A glutamate on a helix of the target, nitrilase/cyanide hydratase and apolipoprotein N-acyltransferase from Bacillota, marked the site, where it met the CDR2 loop of a 123-residue nanobody. The binder's CDR3 lay along a neighbouring strand. All structures and binding effects described here were computed, and none was measured.

Target sequence: MRLGAAQMFITNSVATNTSTILRTAEEARLKGVDLLVFPEMCLTGYDKKTLGQPGIEEELGRALELIGSQVEKLKIGLIIGRAEFKDRKMYNAASVILPDGVKYTYYKIHLTAAEEKFFTPGTQPLSFTYNGHRFGVIICRDQNYPELARSSCPEGTSALFILSAHYYNPAEARWKLTKNRALPIARAVENHCYVLLANAVGSHIGLISLGNSLIADPEGALVALADEASETLITCDIPGEHPQLAPGDERAV

Starting binder: EVQLVESGGGLVQPGGSLRLSCAASGFTFSSYAMSWVRQAPGKGLEWIGRILKLGTTFYNPSLESLVTISRDNSKNTLYLQMNSLRAEDTATYYCARLAQYQQQNSEFGFDYWGQGTTVTVSS

Predicted starting complex, target first:
Amino acid sequence: MRLGAAQMFITNSVATNTSTILRTAEEARLKGVDLLVFPEMCLTGYDKKTLGQPGIEEELGRALELIGSQVEKLKIGLIIGRAEFKDRKMYNAASVILPDGVKYTYYKIHLTAAEEKFFTPGTQPLSFTYNGHRFGVIICRDQNYPELARSSCPEGTSALFILSAHYYNPAEARWKLTKNRALPIARAVENHCYVLLANAVGSHIGLISLGNSLIADPEGALVALADEASETLITCDIPGEHPQLAPGDERAV
Amino acid sequence: EVQLVESGGGLVQPGGSLRLSCAASGFTFSSYAMSWVRQAPGKGLEWIGRILKLGTTFYNPSLESLVTISRDNSKNTLYLQMNSLRAEDTATYYCARLAQYQQQNSEFGFDYWGQGTTVTVSS
Repeated sequence: MRLGAAQMFITNSVATNTSTILRTAEEARLKGVDLLVFPEMCLTGYDKKTLGQPGIEEELGRALELIGSQVEKLKIGLIIGRAEFKDRKMYNAASVILPDGVKYTYYKIHLTAAEEKFFTPGTQPLSFTYNGHRFGVIICRDQNYPELARSSCPEGTSALFILSAHYYNPAEARWKLTKNRALPIARAVENHCYVLLANAVGSHIGLISLGNSLIADPEGALVALADEASETLITCDIPGEHPQLAPGDERAV
Repeated sequence: EVQLVESGGGLVQPGGSLRLSCAASGFTFSSYAMSWVRQAPGKGLEWIGRILKLGTTFYNPSLESLVTISRDNSKNTLYLQMNSLRAEDTATYYCARLAQYQQQNSEFGFDYWGQGTTVTVSS
């Protein structure tokens, strides 16, 4: 089974971000990727004006519908960062959209102080199965919490996906690279699984993200590392059995 | 609100064919993956298959040669065609809607079910 992490620019435009996601998904599928993770908030960005605009919820719904149709056509699973509106609250979410029609949502549990002003924290870790493998999902600051990563990686987990948007002021961005590399590697070793971290690159909301999306193996070796300036796709092969449908559909109630 | 109503069940002879329908209302049918599930008397639930928004289908491997799932989004209707029916295909047949998004891994991804329609395969 081949996994991928996408490094992308994030804009204030849902339409532009959707286009980038769809193009990257197609490129990844041509390279044989079966499951692809994208950066934190990659569909919506962090611009408060955009997130507060009338009709944003309907626009996101249409974008997700289009993405879902492409998942079905291309037969590639996507893990997409976005804002999710539910019950008059807004969540920093990861949407898992699988080619067998199964979909999950994870809400970032450990918000930054800035995020607490407009996002609601999640309360549940996510672990899911696809193609005979188990996967976990966490978002950015969640990686600072080993117990959450452990809860997302029950025994036999093949990989943990980390959606990130490491936006800092320029003075901070460079020296934060060390921490933001060390933590996903530690989570890979601790949980005996691959870790795929998809990070944003470039400028957004007056801040910069230096990319460095990465893949760590269960031994903590970096098997892929993206640059700091480009949209790019990094991939790995995980050892495994035959591809198969998610088990949840074979048992109802 | 959300309703799923199965029809087309009844008595059929071994070797016969039957087409079941599921009428959907109270939601945007074309936006959901839909499934068929059956339960034989005294048995557990058995997944038959799933159809996605654009018509892609997945089947239980043990039933794949016997069943065809289709949908008509303009009529908000899900179909199950069954051929070469046998006594062991006697069951209550349910249609079910796959949940849009789930917050935890579940072997049960359905959020709404129909009441079922009974198929009896008997001489």

Each step mutated the template, meaning the best binder up to that point.

## Step 1: Y101W and S106L

In CDR3, Tyr101 rested against target Ser95, Lys103, Tyr104 and Thr105, while Ser106 had no lasting contact. With Y101W and S106L, predicted binding dropped. Trp101 also reached target Ile97 and Leu106 stayed free, but CDR2 lost hydrogen bonds to target Glu65 and Glu72. Those losses may explain the drop, though neither mutation could be singled out.

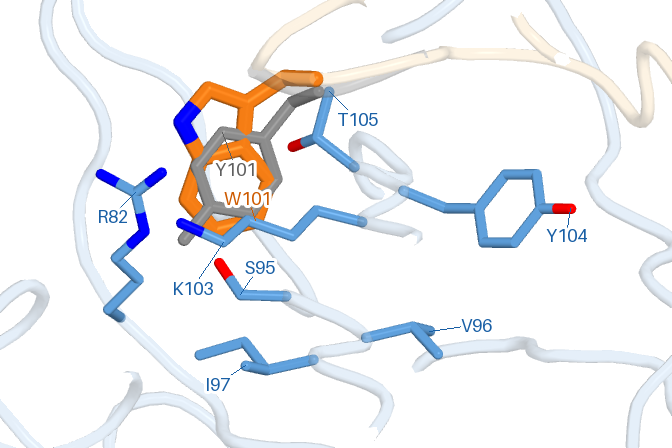
Y101W near target Ser95, Ile97 and Tyr104, with the old side chain gray, the new one orange and target residues blue. Each close-up shows one of several predicted models, with close polar atoms joined by dashes; some don't hold up in repeat predictions, and the text doesn't count them.

## Step 2: L54F and N105F

Binder Leu54 lay against target Ser69, Glu72 and Lys73. Binder Asn105 touched target Ser127 and Phe128 and hydrogen-bonded to Tyr104 and the Thr129 backbone. Against L54F with N105F, the template held a large predicted advantage. The variant could not be placed reliably; either ring may have been too bulky.

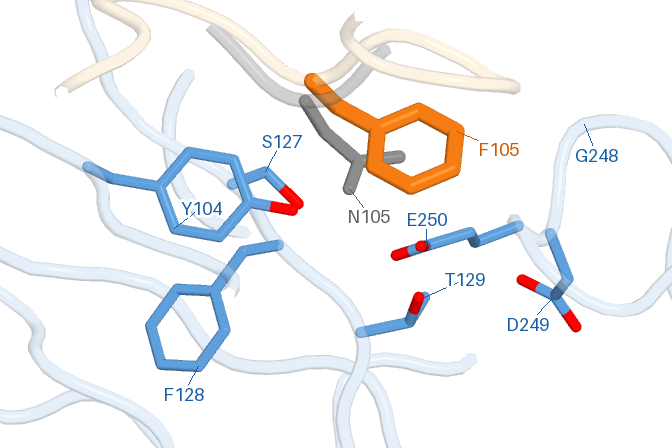
N105F beside target Tyr104, Ser127, Phe128 and Thr129.

## Step 3: L98Y

Leu98 of CDR3 touched target Gly101. Carrying L98Y, the binder was essentially unchanged in modelled binding, and the template was retained. Tyr98 made no persistent contact and binder Gln103 left target Thr105 and Tyr107, while binder Lys53 was no longer near target Lys103. The lost packing may have been minor, or offset by reduced repulsion.

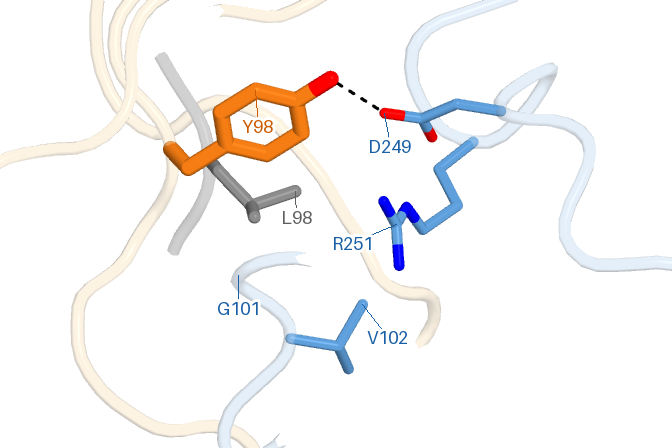
L98Y near target Gly101 and Val102.

## Step 4: R50Y

Arg50 of CDR2 hydrogen-bonded to the backbone of target Asp100, in a loop. With R50Y, computed binding fell sharply. No dependable pose emerged; tyrosine probably could not reproduce arginine's flexible reach or its positive charge beside an acidic residue.

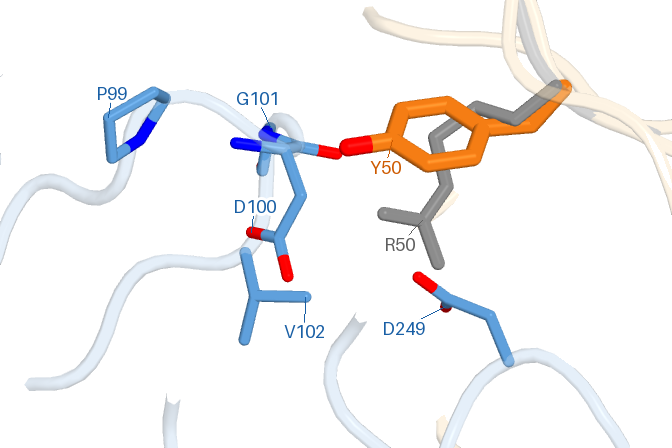
R50Y overlaid on the template's pose, near target Pro99, Asp100 and Gly101.

## Step 5: L54I

L54I altered the binder leucine that leaned on the target helix and hydrogen-bonded through its backbone to Glu72. The prediction favoured the template by a wide margin, leaving the variant's position uncertain. Isoleucine is similarly hydrophobic but branches closer to the backbone, which suggested a problem of shape.

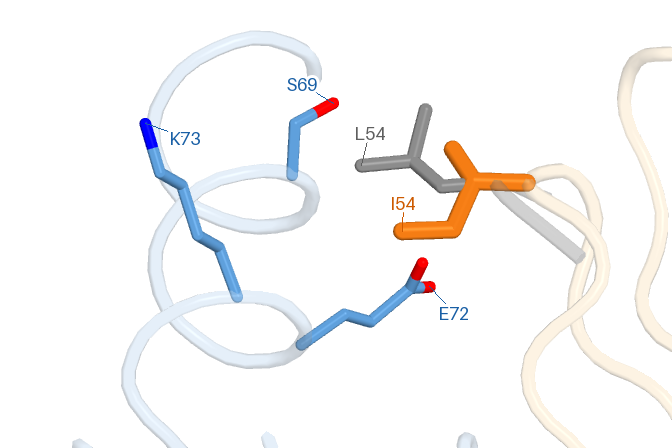
L54I against target Ser69, Glu72 and Lys73.

## Step 6: L54Q

L54Q put a polar amide at the same contact with target Ser69, Glu72 and Lys73. The binder was impaired in predicted binding, though less severely than with isoleucine. Its pose was again unresolved. Glutamine, like leucine, is unbranched at the beta carbon, and may have suited the loop while packing less well.

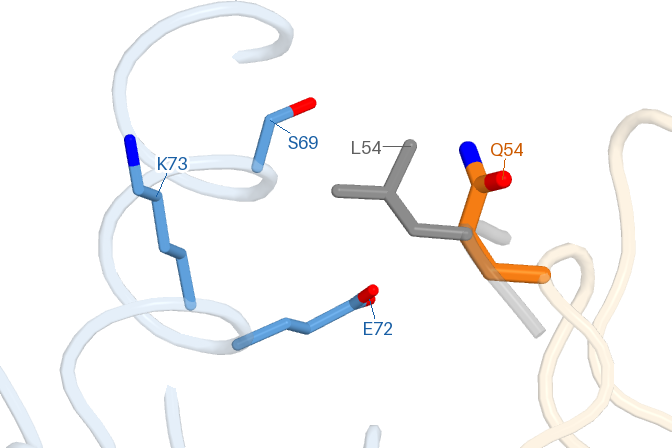
L54Q against target Ser69, Glu72 and Lys73.

## Step 7: L52K

Leu52 of CDR2 sat between the target's helix and loop, touching Glu72, Asp100 and Gly101. With L52K, modelled binding dropped steeply, and no reliable complex was obtained. Despite the nearby acids, burying a charge there probably cost more than any salt bridge could repay.

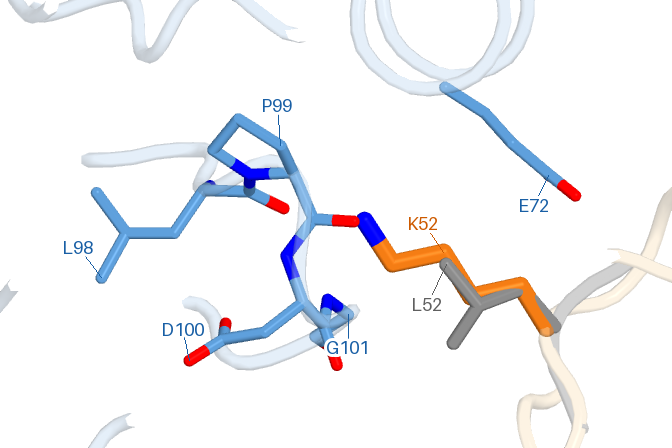
L52K overlaid on the template's pose, near target Glu72, Asp100 and Gly101.

## Step 8: L52R and Y101M

L52R replaced the same leucine, and Y101M removed the binder's ring from target Ser95 and Lys103 to Thr105. The computed advantage lay heavily with the template, and the variant had no well-defined placement. A buried charge, lost aromatic packing or both could have been responsible.

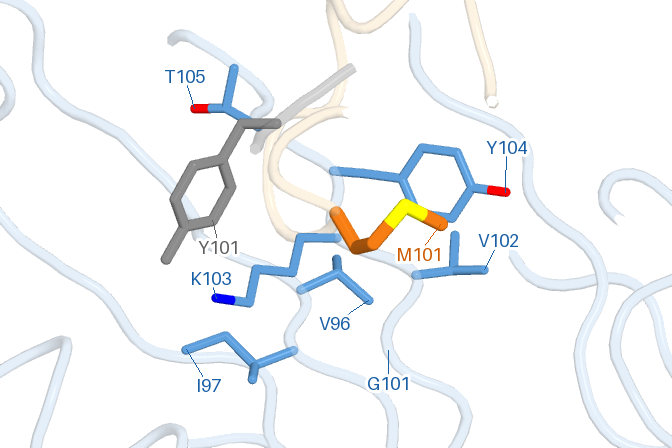
Y101M overlaid on the template's pose, near target Ile97, Lys103, Tyr104 and Thr105.

## Step 9: S31R and F58R

Ser31 of CDR1 grazed target Glu65, and Phe58 of CDR2 rested on target Asp100. Carrying S31R and F58R, the binder was greatly impaired in predicted binding. Without a trustworthy pose the cause remained open, but placing arginines near acids was evidently not enough.

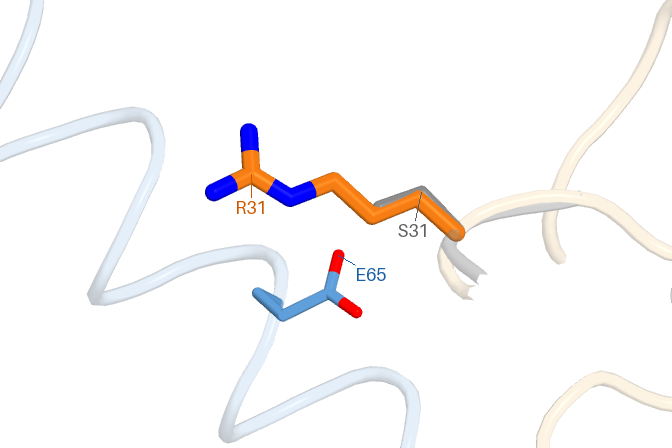
S31R overlaid on the template's pose, near target Glu65.

## Step 10: Y101T

Y101T shortened the binder side chain lying across target Ser95 and Lys103 to Thr105. Predicted binding fell far below the template's. The model gave no firm pose; threonine was probably too small to cover these strands.

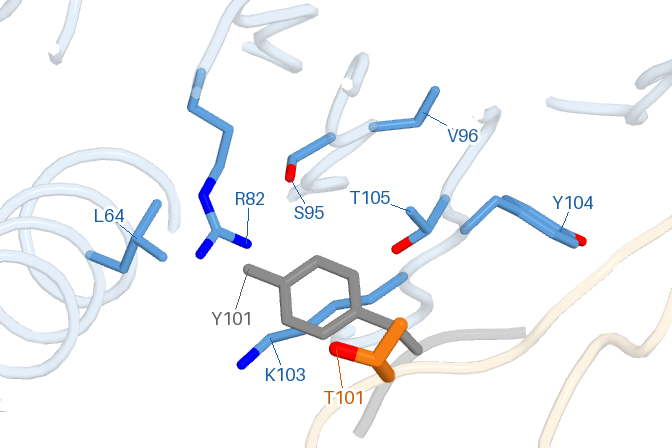
Y101T among target Ser95, Lys103, Tyr104 and Thr105.

## Step 11: Y101E

Y101E substituted an acid for the same ring beside target Lys103. The modelled comparison strongly favoured the template, and the variant's contacts could not be assigned. Any attraction to the lysine apparently failed to replace broad aromatic packing.

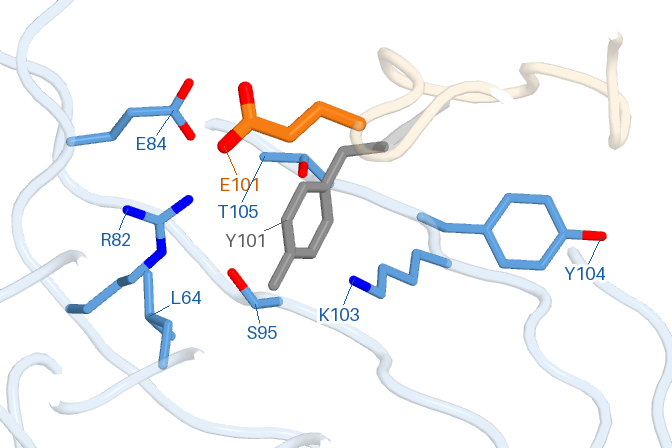
Y101E among target Arg82, Glu84, Ser95 and Lys103.

## Step 12: T56P

Thr56 of CDR2 lay against target Glu72 and hydrogen-bonded to it through both backbone and side chain. With T56P, the binder was severely impaired in computed binding and lacked a credible pose. Proline has neither an amide hydrogen nor a hydroxyl, so it presumably forfeited these bonds.

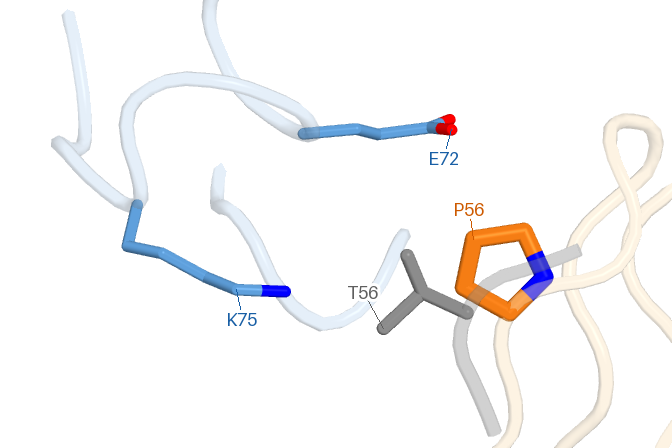
T56P beside target Glu72 and Lys75.

## Step 13: G55L and Y101W

The backbone of binder Gly55 hydrogen-bonded to target Glu72, while binder Tyr101 covered the strands. With G55L and Y101W, predicted binding rose, and this variant became the template.

Leu55 kept the backbone bond, and Trp101 added target Ile97 to the tyrosine's contacts. Binder Lys53 lost its bond to the target Glu65 backbone, and binder Gln103 left target Tyr107. The larger ring plausibly covered more nonpolar surface, yet it had fared worse alongside S106L in step 1. The accompanying mutation therefore seemed to matter, and neither change could be credited alone.

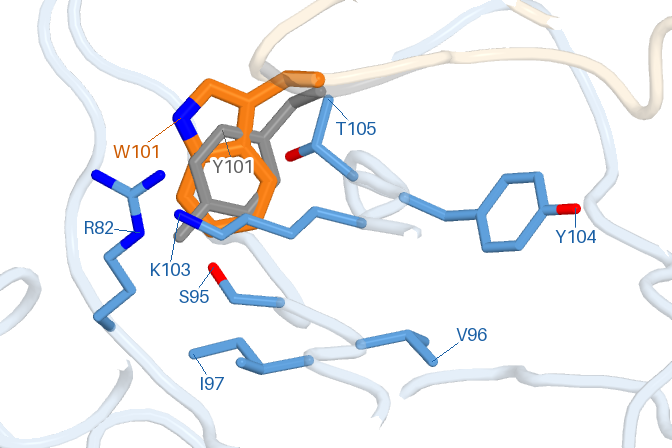
Y101W among target Ser95, Ile97, Lys103 and Tyr104.

## Step 14: K53Q

Lys53 of CDR2 formed a salt bridge with target Glu65 and a backbone hydrogen bond to Glu72, but also sat near target Lys103. Between K53Q and the template, the predicted advantage went to the variant, which was carried forward. The pose shifted, and Gln53 only brushed target Glu72 and Lys103. Relief of repulsion between the lysines may have outweighed the lost salt bridge.

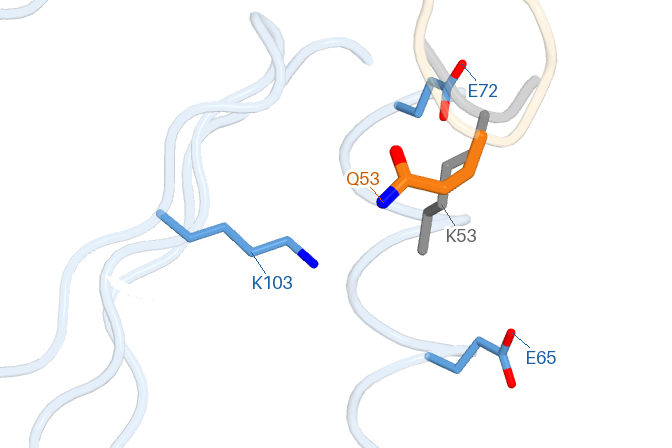
K53Q near target Glu65, Glu72 and Lys103.

## Step 15: N105P

In this template, Asn105 of CDR3 hydrogen-bonded to target Tyr104 and touched Phe128. Carrying N105P, the binder was improved in modelled binding and became the template.

Pro105 nestled against both aromatic residues. Elsewhere, binder Trp101 reached target Leu64, binder Gln103 regained target Tyr107, and binder Gln104 hydrogen-bonded to the target Pro125 backbone. Proline's compact ring probably suited the aromatic surface and held CDR3 in a shape that helped its neighbours.

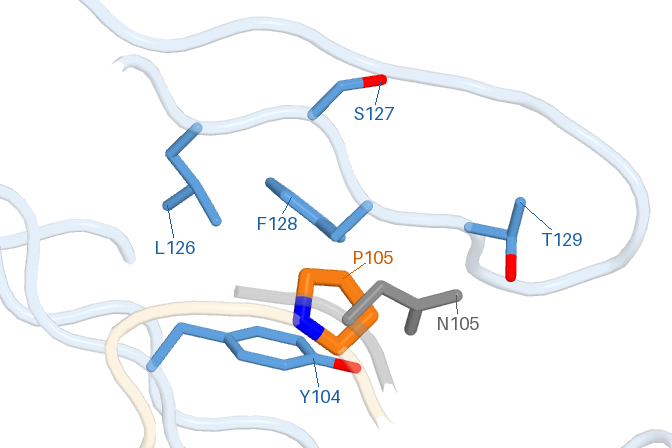
N105P beside target Tyr104 and Phe128.

## Step 16: W101E

Binder Trp101 now contacted target Leu64, Arg82, Ser95, Ile97 and Lys103 to Thr105. With W101E, computed binding dropped sharply, so tryptophan was retained. Glu101 formed a salt bridge with target Lys86 and a hydrogen bond to Thr105, but approached the like charge of target Glu84. As in step 11, an acid seemed a poor substitute for a large ring.

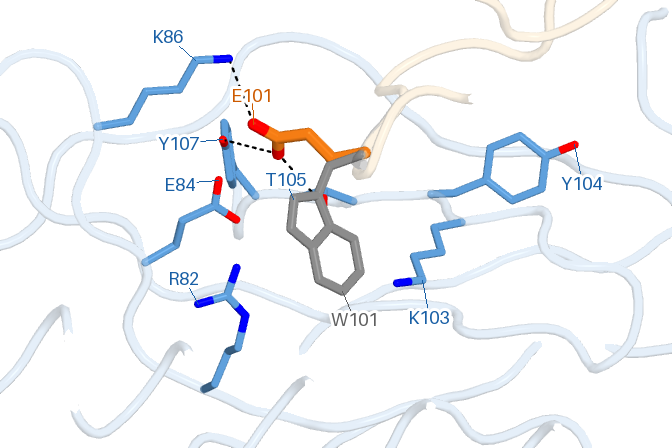
W101E among target Glu84, Lys86 and Thr105.

## Step 17: T56N and F110L

Binder Thr56 still held target Glu72 through backbone and side chain, whereas Phe110 of CDR3 had no stable target contact. Against T56N with F110L, the template had the predicted advantage and was kept.

Asn56 still touched and hydrogen-bonded to target Glu72 but lost the backbone bond. Leu110 stayed unengaged, and binder Gln104 gained contact with target Gln124. The missing bond was a plausible cause, although an effect of F110L on the loop could not be excluded.

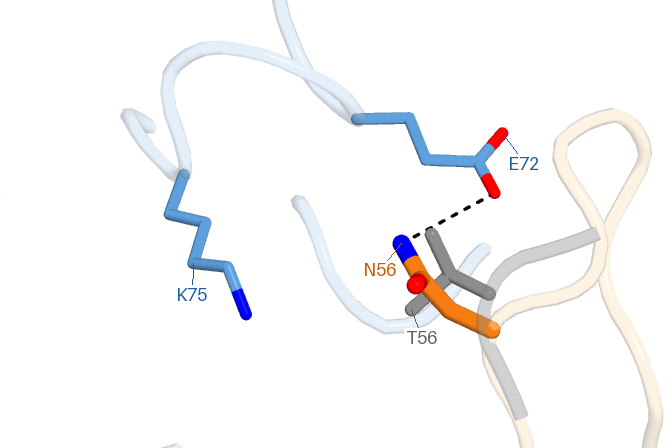
T56N beside target Glu72 and Lys75.

## Overall best design

The best design came from step 15 and carried K53Q, G55L, Y101W and N105P. Its predicted binding was far better than that of the starting binder, and its interface was modelled with confidence.

Final binder: EVQLVESGGGLVQPGGSLRLSCAASGFTFSSYAMSWVRQAPGKGLEWIGRILQLLTTFYNPSLESLVTISRDNSKNTLYLQMNSLRAEDTATYYCARLAQWQQQPSEFGFDYWGQGTTVTVSS

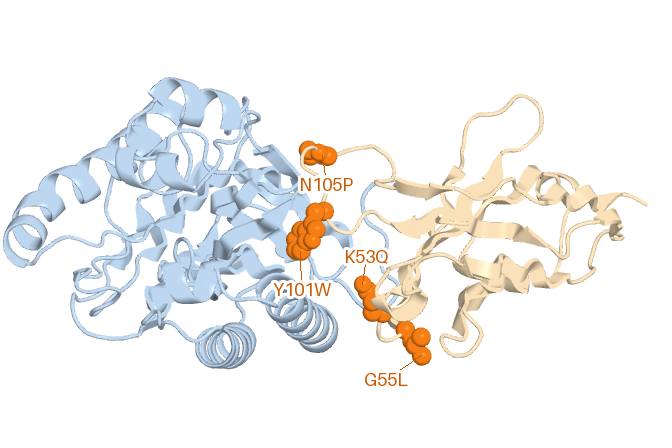
The final complex, with the target pale blue, the binder pale orange and side chains differing from the start as orange spheres.

## What the predictions favoured

In CDR2, the predictions favoured Arg50 at the target Asp100 backbone, leucines at 52 and 54 for packing, and a neutral glutamine at 53 near target Lys103. Target Glu72 was held by the loop's backbone and the hydroxyl of binder Thr56. Binder Leu55 was tested only together with Trp101.

In CDR3, they favoured a large aromatic residue at 101 across the target strands and a proline at 105 against target Tyr104 and Phe128. Between these, binder Gln102 paired backbone to backbone with target Lys103 and Thr105.

The binder changes to avoid, by these predictions, were tyrosine at 50, positive charge at 52 or 53, a beta-branched or polar residue at 54, proline at 56, and a small or acidic residue at 101.